# A two-helix minibinder against a DUF1871 family protein

The target, a DUF1871 family protein from Acidobacteriota: MMDKGESRQIRVQIRHVLLDVWDPIGVKDVPNAQDEYDSYIGRVYELLMGNSPDRELAEYLFAVVRDDMGLDGAKISDMNATVKALREIQIIPVDSN

The starting binder, 65 residues long: PPPSPEARREARQLLDVAERAYDVGLAKLLRELAEGEDEEEAERRFRKMLKIVDRLIRKAARALQ

Folding the sequences together gives this model.
Amino acid sequence: MMDKGESRQIRVQIRHVLLDVWDPIGVKDVPNAQDEYDSYIGRVYELLMGNSPDRELAEYLFAVVRDDMGLDGAKISDMNATVKALREIQIIPVDSN
Amino acid sequence: PPPSPEARREARQLLDVAERAYDVGLAKLLRELAEGEDEEEAERRFRKMLKIVDRLIRKAARALQ
Repeated sequence: MMDKGESRQIRVQIRHVLLDVWDPIGVKDVPNAQDEYDSYIGRVYELLMGNSPDRELAEYLFAVVRDDMGLDGAKISDMNATVKALREIQIIPVDSN
Repeated sequence: PPPSPEARREARQLLDVAERAYDVGLAKLLRELAEGEDEEEAERRFRKMLKIVDRLIRKAARALQ
């Protein structure tokens, strides 16, 4: 079971990945725009915690770029770097067993 | 008092991003219309980009206050 502090920590890491790796609008270095992707964190968190396939995560991110941001030219495969970074988030720091 | 150097830099960064986003969105809209895509869908996507541009511009305005 995930406690509130762990959920918040994971959501902060998601925010950083969306800004540092994904960033389709280009706001990562703009302090007052660091919240630009916050409305997408919840769904990404759900997909990660639900162990959804990489394709479903990539499809969601692609759909946001095309449909919510109105950007074109992306392919679902362009989301692969972001999906990889999201999977590398430390959900619970664990020593061996 | 005039905006601080940090506030001016922040506003410039926001406006640069907003201008780029607007230009990309407009070019995409025009290309879709020229290619005969559904006008209503193309305009809907452009309006979503305009909401993002509007948020960025308002943040820049606040930084300069």

The site comprised two stretches of the target. One ran from I25 to E36, with hydrophobic I25, V27 and V30 followed by N32 and the acidic pair D35 and E36. The other ran from D67 to D72, with M69 and L71 between acidic residues. The binder met them with two helices, the first contributing positions from 10 to 28 and the second from 48 to 59. All structures and outcomes here were computed, and none was measured. Mutated positions always belong to the binder.

## The hydrophobic patch

The first variant changed L to F at position 14 and M to R at position 49. L14 had rested on target V30, and M49 on target M69 and L71. Predicted binding was reduced, and the starting design remained the parent sequence. The variant could not be placed reliably on the target. A charge among hydrophobic side chains was a plausible cause, but the larger ring at 14 may also have contributed.

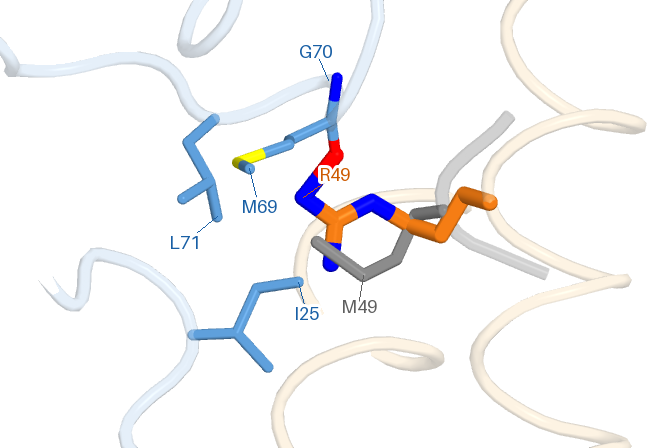
M to R at position 49 beside target I25, M69, G70 and L71, with the old side chain gray, the new one orange and target residues blue. Here and below, any dashes link polar atoms that lie close in one sampled model; the text follows the consensus of the predictions, so the two can differ.

Next came L to F at position 56, where the leucine only grazed target I25, V27, A33 and E36. Predicted binding was essentially unchanged, so leucine stayed. The ring did settle against target V27, A33 and E36, but other contacts slipped, including binder M49 with target M69. The gains and losses may have cancelled.

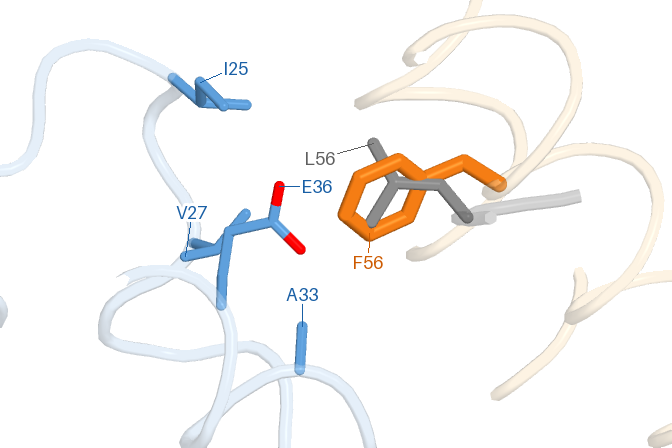
L to F at position 56, with target I25, V27, A33 and E36.

## The loop around target L71

Another variant paired K to Y at position 28 with R to K at position 55. K28 had lain along target G70, L71 and D72, while R55 formed a salt bridge with target E36. It scored about level with the parent sequence and was set aside. The tyrosine leaned on target L71 and G73, and the lysine preserved the bridge, suggesting that either positive side chain could serve at 55.

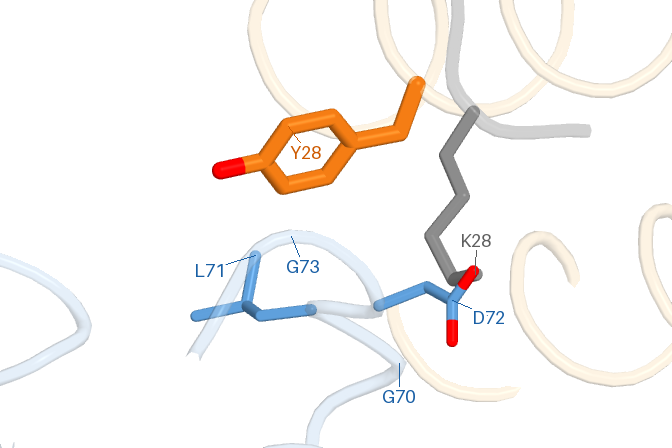
K to Y at position 28, with target G70, L71, D72 and G73.

K to Q at position 28 was then combined with A to V at position 63. Unlike K28 on its loop, A63 had no consistent partner. Predicted binding was greatly improved, and this became the parent sequence. Q28 hydrogen-bonded to the backbone of target G70 and D72, as an amide is well suited to do, while V63 brushed target N32. Binder L14 also reached target N32, and binder R45 reached target G70. Neither mutation was made alone, so the gain belongs to the pair.

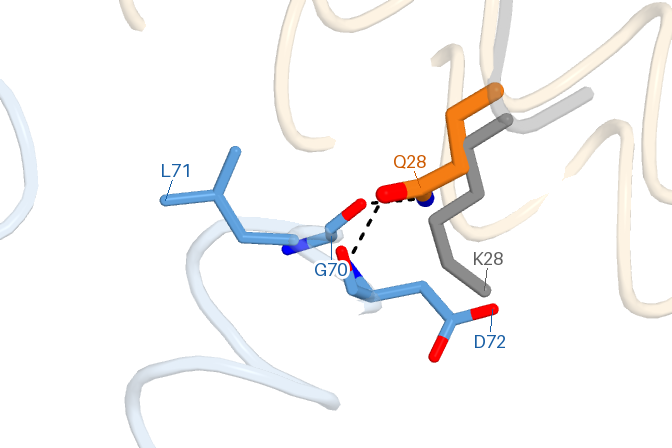
K to Q at position 28, with target G70, L71 and D72.

## The rim near target V30, N32 and D68

The next mutations were Q to R at position 13 and K to R at position 48. Q13 had touched target V30 and hydrogen-bonded to the backbone of target D29, and K48 had rested against target D68. Predicted binding was much weaker, and both were dropped. R48 kept its contact, but R13 lost the hydrogen bond and only skimmed the loop, and binder L14 left target N32. A long, charged side chain at 13 may have fitted poorly, although the two effects were not separated.

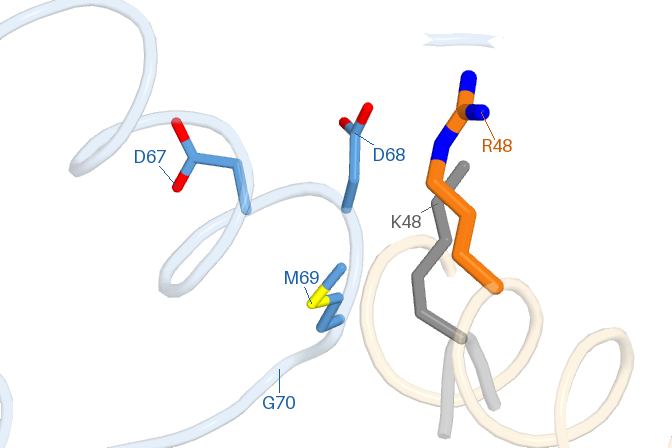
K to R at position 48, with target D67, D68, M69 and G70.

E to N at position 10 replaced a glutamate that hydrogen-bonded to target N32. This variant scored above the parent sequence and took its place. The asparagine bonded to the same residue, so the contacts did not explain the gain. Removing a negative charge near an acidic site may have helped.

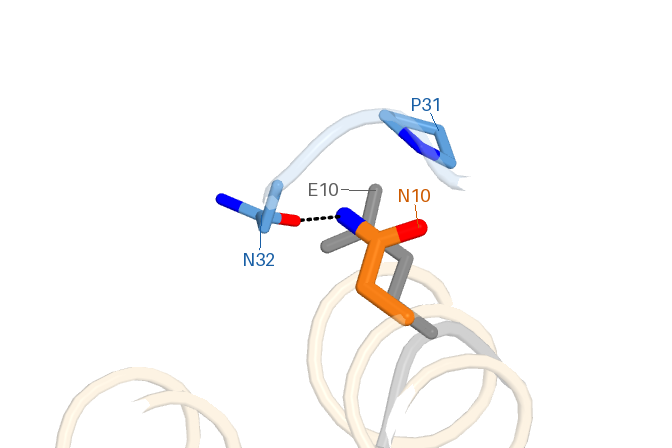
E to N at position 10, with target P31 and N32.

Q to A at position 13 came together with G to A at position 25. Q13 still engaged target D29 and V30, whereas binder G25 had no lasting contact. Predicted binding was stronger, and both alanines were carried forward. A13 scarcely reached target V30 and A25 found no partner, but binder N10, V17 and M49 gained contacts with target P31, V30 and I25, respectively. Alanine favors helices, so the pair may have steadied the first helix or let it sit closer.

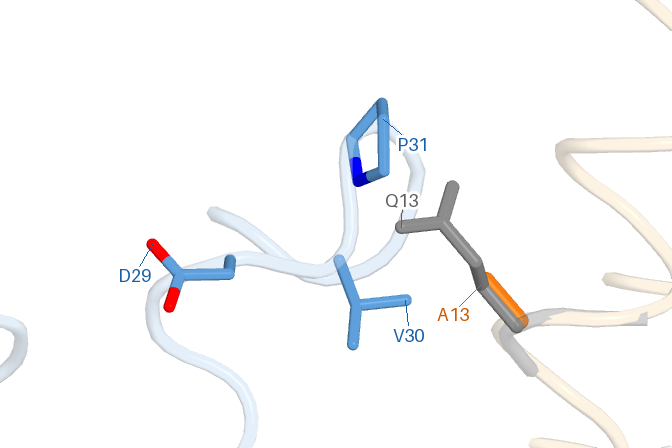
Q to A at position 13, with target D29, V30 and P31.

## The flanks of the site

Q to I at position 28 removed the amide that bonded to the backbone of target G70 and D72. Predicted binding was about the same, and glutamine was retained. Isoleucine lay against target L71 and D72 without those hydrogen bonds. They were apparently dispensable, or replaceable by nonpolar contact, which cautions against crediting them with the earlier gain.

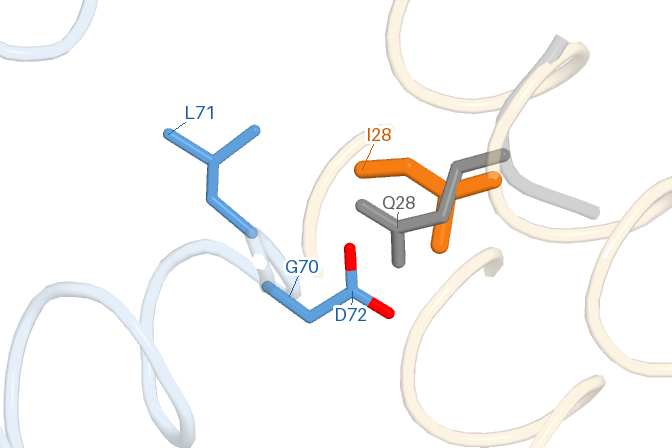
Q to I at position 28, with target G70, L71 and D72.

On the second helix, L to A at position 56 was joined by V to Y at position 63. L56 had lightly touched target I25, V27, A33 and E36, and V63 now sat against target N32. The variant scored far below the parent sequence and was discarded. With no dependable model of the complex, the cause was uncertain: alanine may have left a hollow, or tyrosine may have crowded the target loop.

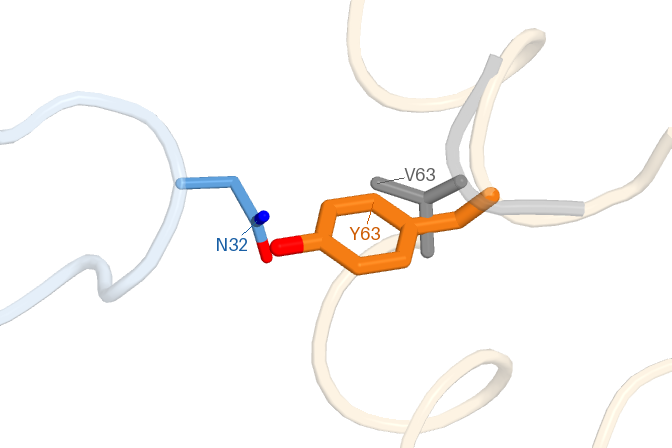
V to Y at position 63 near target N32, with the variant laid onto the parent's pose.

Two aromatic residues followed, V to W at position 24 and K to Y at position 48. V24 had been marginally in contact with target L71, and K48 with target D67 through G70. Predicted binding was effectively unchanged, and neither was kept. W24 covered target G70 and L71, while Y48 met target D68 and M69 and hydrogen-bonded to target Y40. However, binder V17 lost target V27 and V30, and Q28 lost target L71, so the added bulk seemed to trade one set of contacts for another.

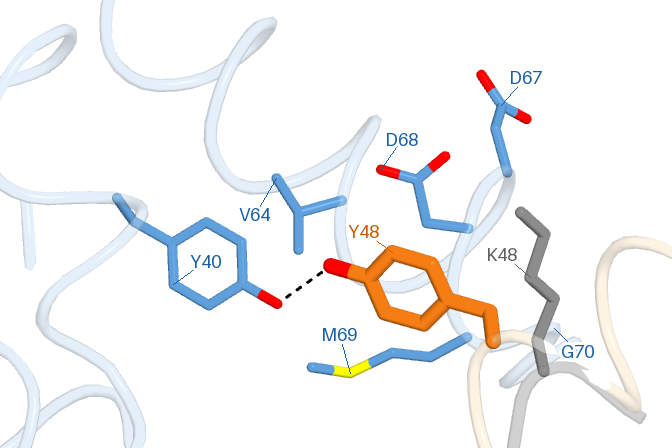
K to Y at position 48, with target Y40, V64 and D67 through G70.

## Around target I25, V30 and M69

I to E at position 52 altered a residue nestled against target I25 and M69. Predicted binding was sharply reduced, and isoleucine stayed. The glutamate still touched target I25 but lost M69 and came close to target E36, while binder V17 lost target V27 and V30. Charge repulsion probably compounded the loss of hydrophobic contact.

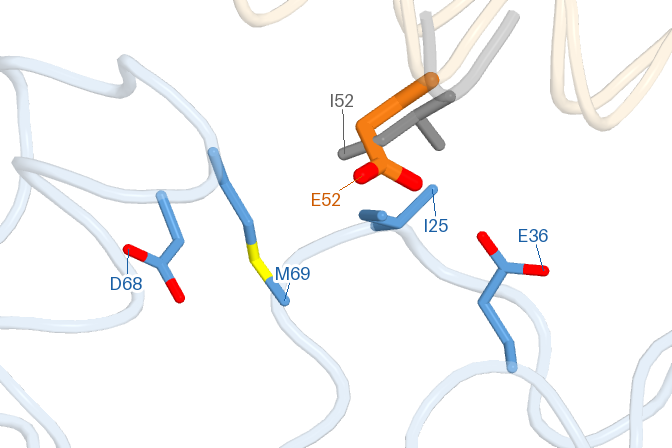
I to E at position 52, with target I25, E36, D68 and M69.

The following variant carried L to D at position 14 and R to Y at position 31. L14 had contacted target V30 and N32, and R31 had formed a salt bridge with target D72. It scored far below the parent sequence and was not kept. No reliable placement emerged. Putting a carboxylate against valine and removing a salt bridge could each have been costly.

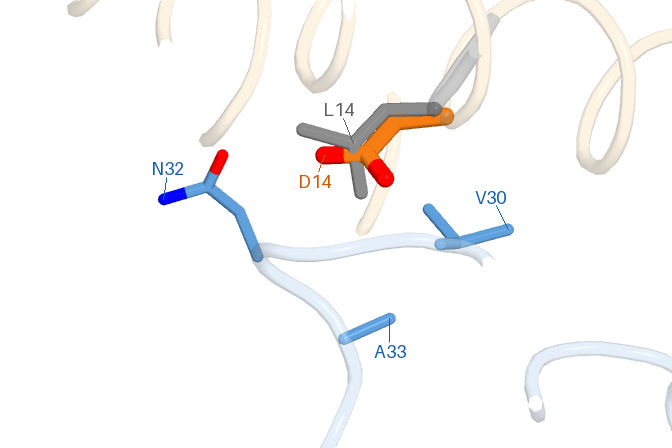
L to D at position 14 near target V30, N32 and A33, with the variant laid onto the parent's pose.

I to V at position 52 trimmed one carbon from the side chain touching target I25 and M69. Predicted binding was weaker, so the parent sequence stood. Valine reached target I25 but no longer M69. Hydrophobic character alone seemed insufficient here, and the side chain probably needed the length to span both.

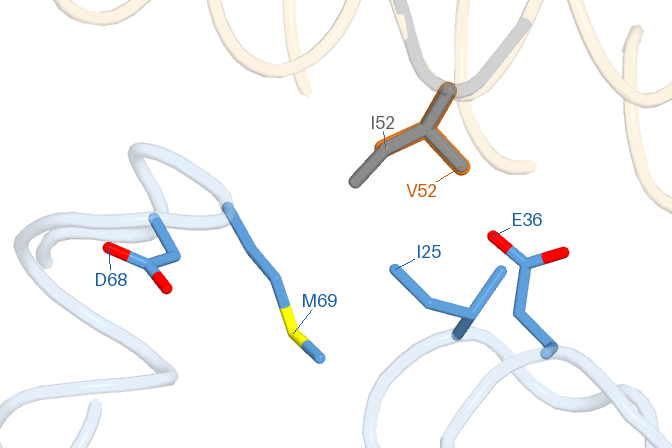
I to V at position 52, with target I25, E36, D68 and M69.

Q to N at position 28 was tested with I to P at position 52. Q28 had bonded to the backbone of target G70 and D72, and I52 had bridged target I25 and M69. Predicted binding was greatly reduced, and the pair was rejected. The shorter amide hardly reached its loop, and proline kept only target I25. Proline may also have distorted the second helix, though its share of the loss was not isolated.

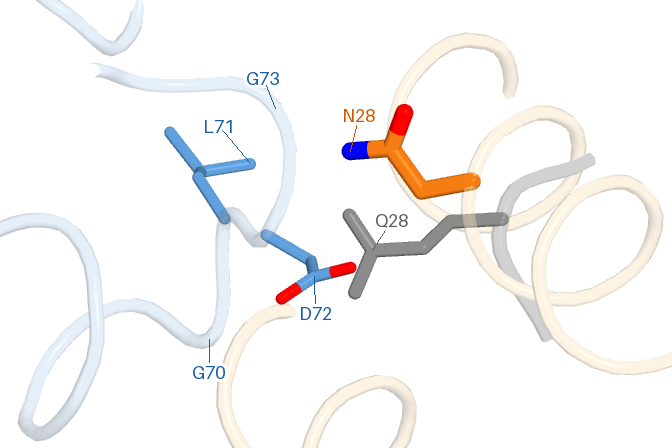
Q to N at position 28, with target G70, L71, D72 and G73.

M to R at position 49 was then made alone, replacing a methionine that by now touched target I25, M69 and L71. Predicted binding was much weaker, and methionine was retained. Arginine hydrogen-bonded to the backbone of target R66 and D67 and lay against M69 and G70, abandoning I25 and L71. Binder Q28 also lost part of its hold on the loop. The new bonds apparently could not repay the cost of bringing a large, charged group into this patch.

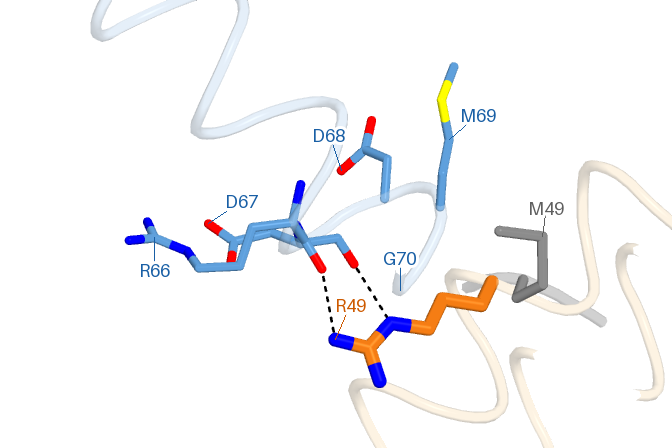
M to R at position 49 near target R66 through G70, with the old binder laid onto the new pose.

## The acidic edges

E to D at position 32 shortened a binder side chain that sat near the like charge of target D72. Predicted binding was about unchanged, and the mutation was not adopted. Aspartate remained close to target D72, so any repulsion presumably persisted.

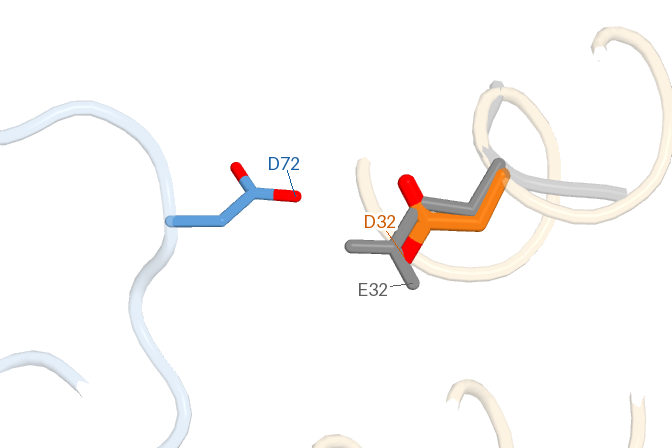
E to D at position 32, with target D72.

E to R at position 32 reversed that charge, alongside M to Q at position 49, which replaced the methionine on target I25, M69 and L71. The variant scored level with the parent sequence, which was kept. R32 formed a salt bridge with target D72 and bonded to the backbone of target G70. Q49 touched target G70 and L71 but not I25 or M69. Better charge pairing may have offset poorer hydrophobic contact, or both mutations may have been nearly neutral.

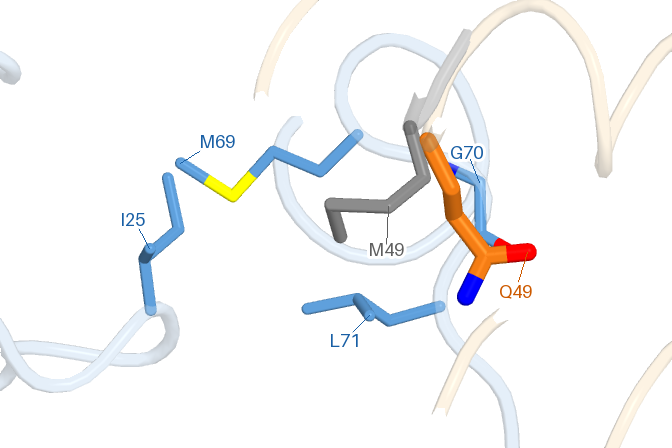
M to Q at position 49, with target I25, M69, G70 and L71.

L to Q at position 56 was paired with K to E at position 59. L56 had sat at the fringe of target I25, V27, A33 and E36, and K59 had formed salt bridges with target D35 and E36. Predicted binding was far weaker, and neither was adopted. The complex could not be modelled with confidence. A glutamate facing two acids was a likely cause, though a polar residue at 56 could also have hurt.

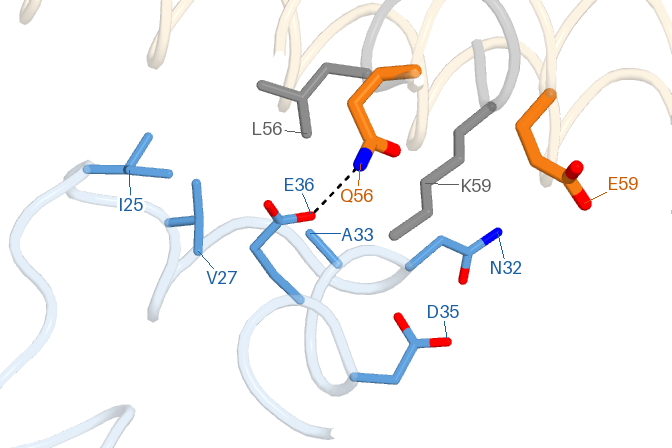
L to Q at position 56 and K to E at position 59, with target I25, V27, N32, A33, D35 and E36.

## The whole interface

The best design overall: PPPSPEARRNARALLDVAERAYDVALAQLLRELAEGEDEEEAERRFRKMLKIVDRLIRKAARVLQ

It carried E to N at position 10, Q to A at position 13, G to A at position 25, K to Q at position 28 and A to V at position 63. Its predicted binding was far stronger than that of the starting design, and its interface was modelled with confidence.

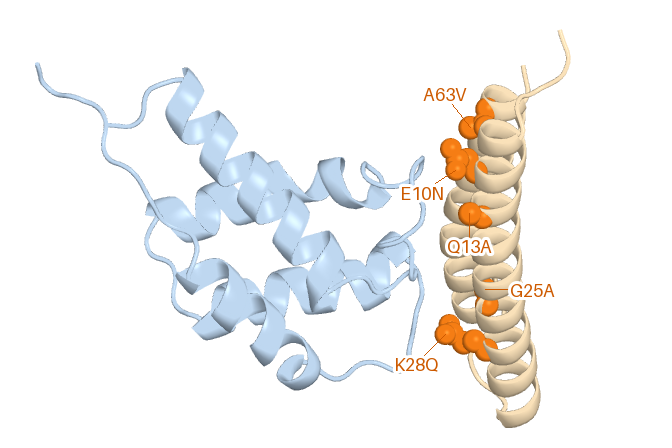
The final complex, with the target pale blue, the binder pale orange and the side chains that differ from the start as orange spheres.

For this target, the predictions favored a hydrophobic center bordered by positive charge. Binder I52 and M49 covered target I25 and M69, with M49 extending to L71, while binder L14 and V17 covered the loop around target V30. The clearest preference was for isoleucine at 52, and leucine or phenylalanine suited 56. At the edges, binder R31 paired with target D72, R55 with target E36, and K59 with target D35 and E36, although none of these bridges was tested alone.

Around the rim, the predictions favored asparagine at 10, alanines at 13 and 25 as a pair, and glutamine or isoleucine at 28 alongside valine at 63. They disfavored a shorter or acidic residue at 52 and arginine at 49. Paired mutations also cast suspicion on acids at 14 or 59, proline at 52, arginine at 13, tyrosine at 63, and small or polar residues at 56. Extra aromatic contacts brought no predicted gain where existing contacts were lost in exchange.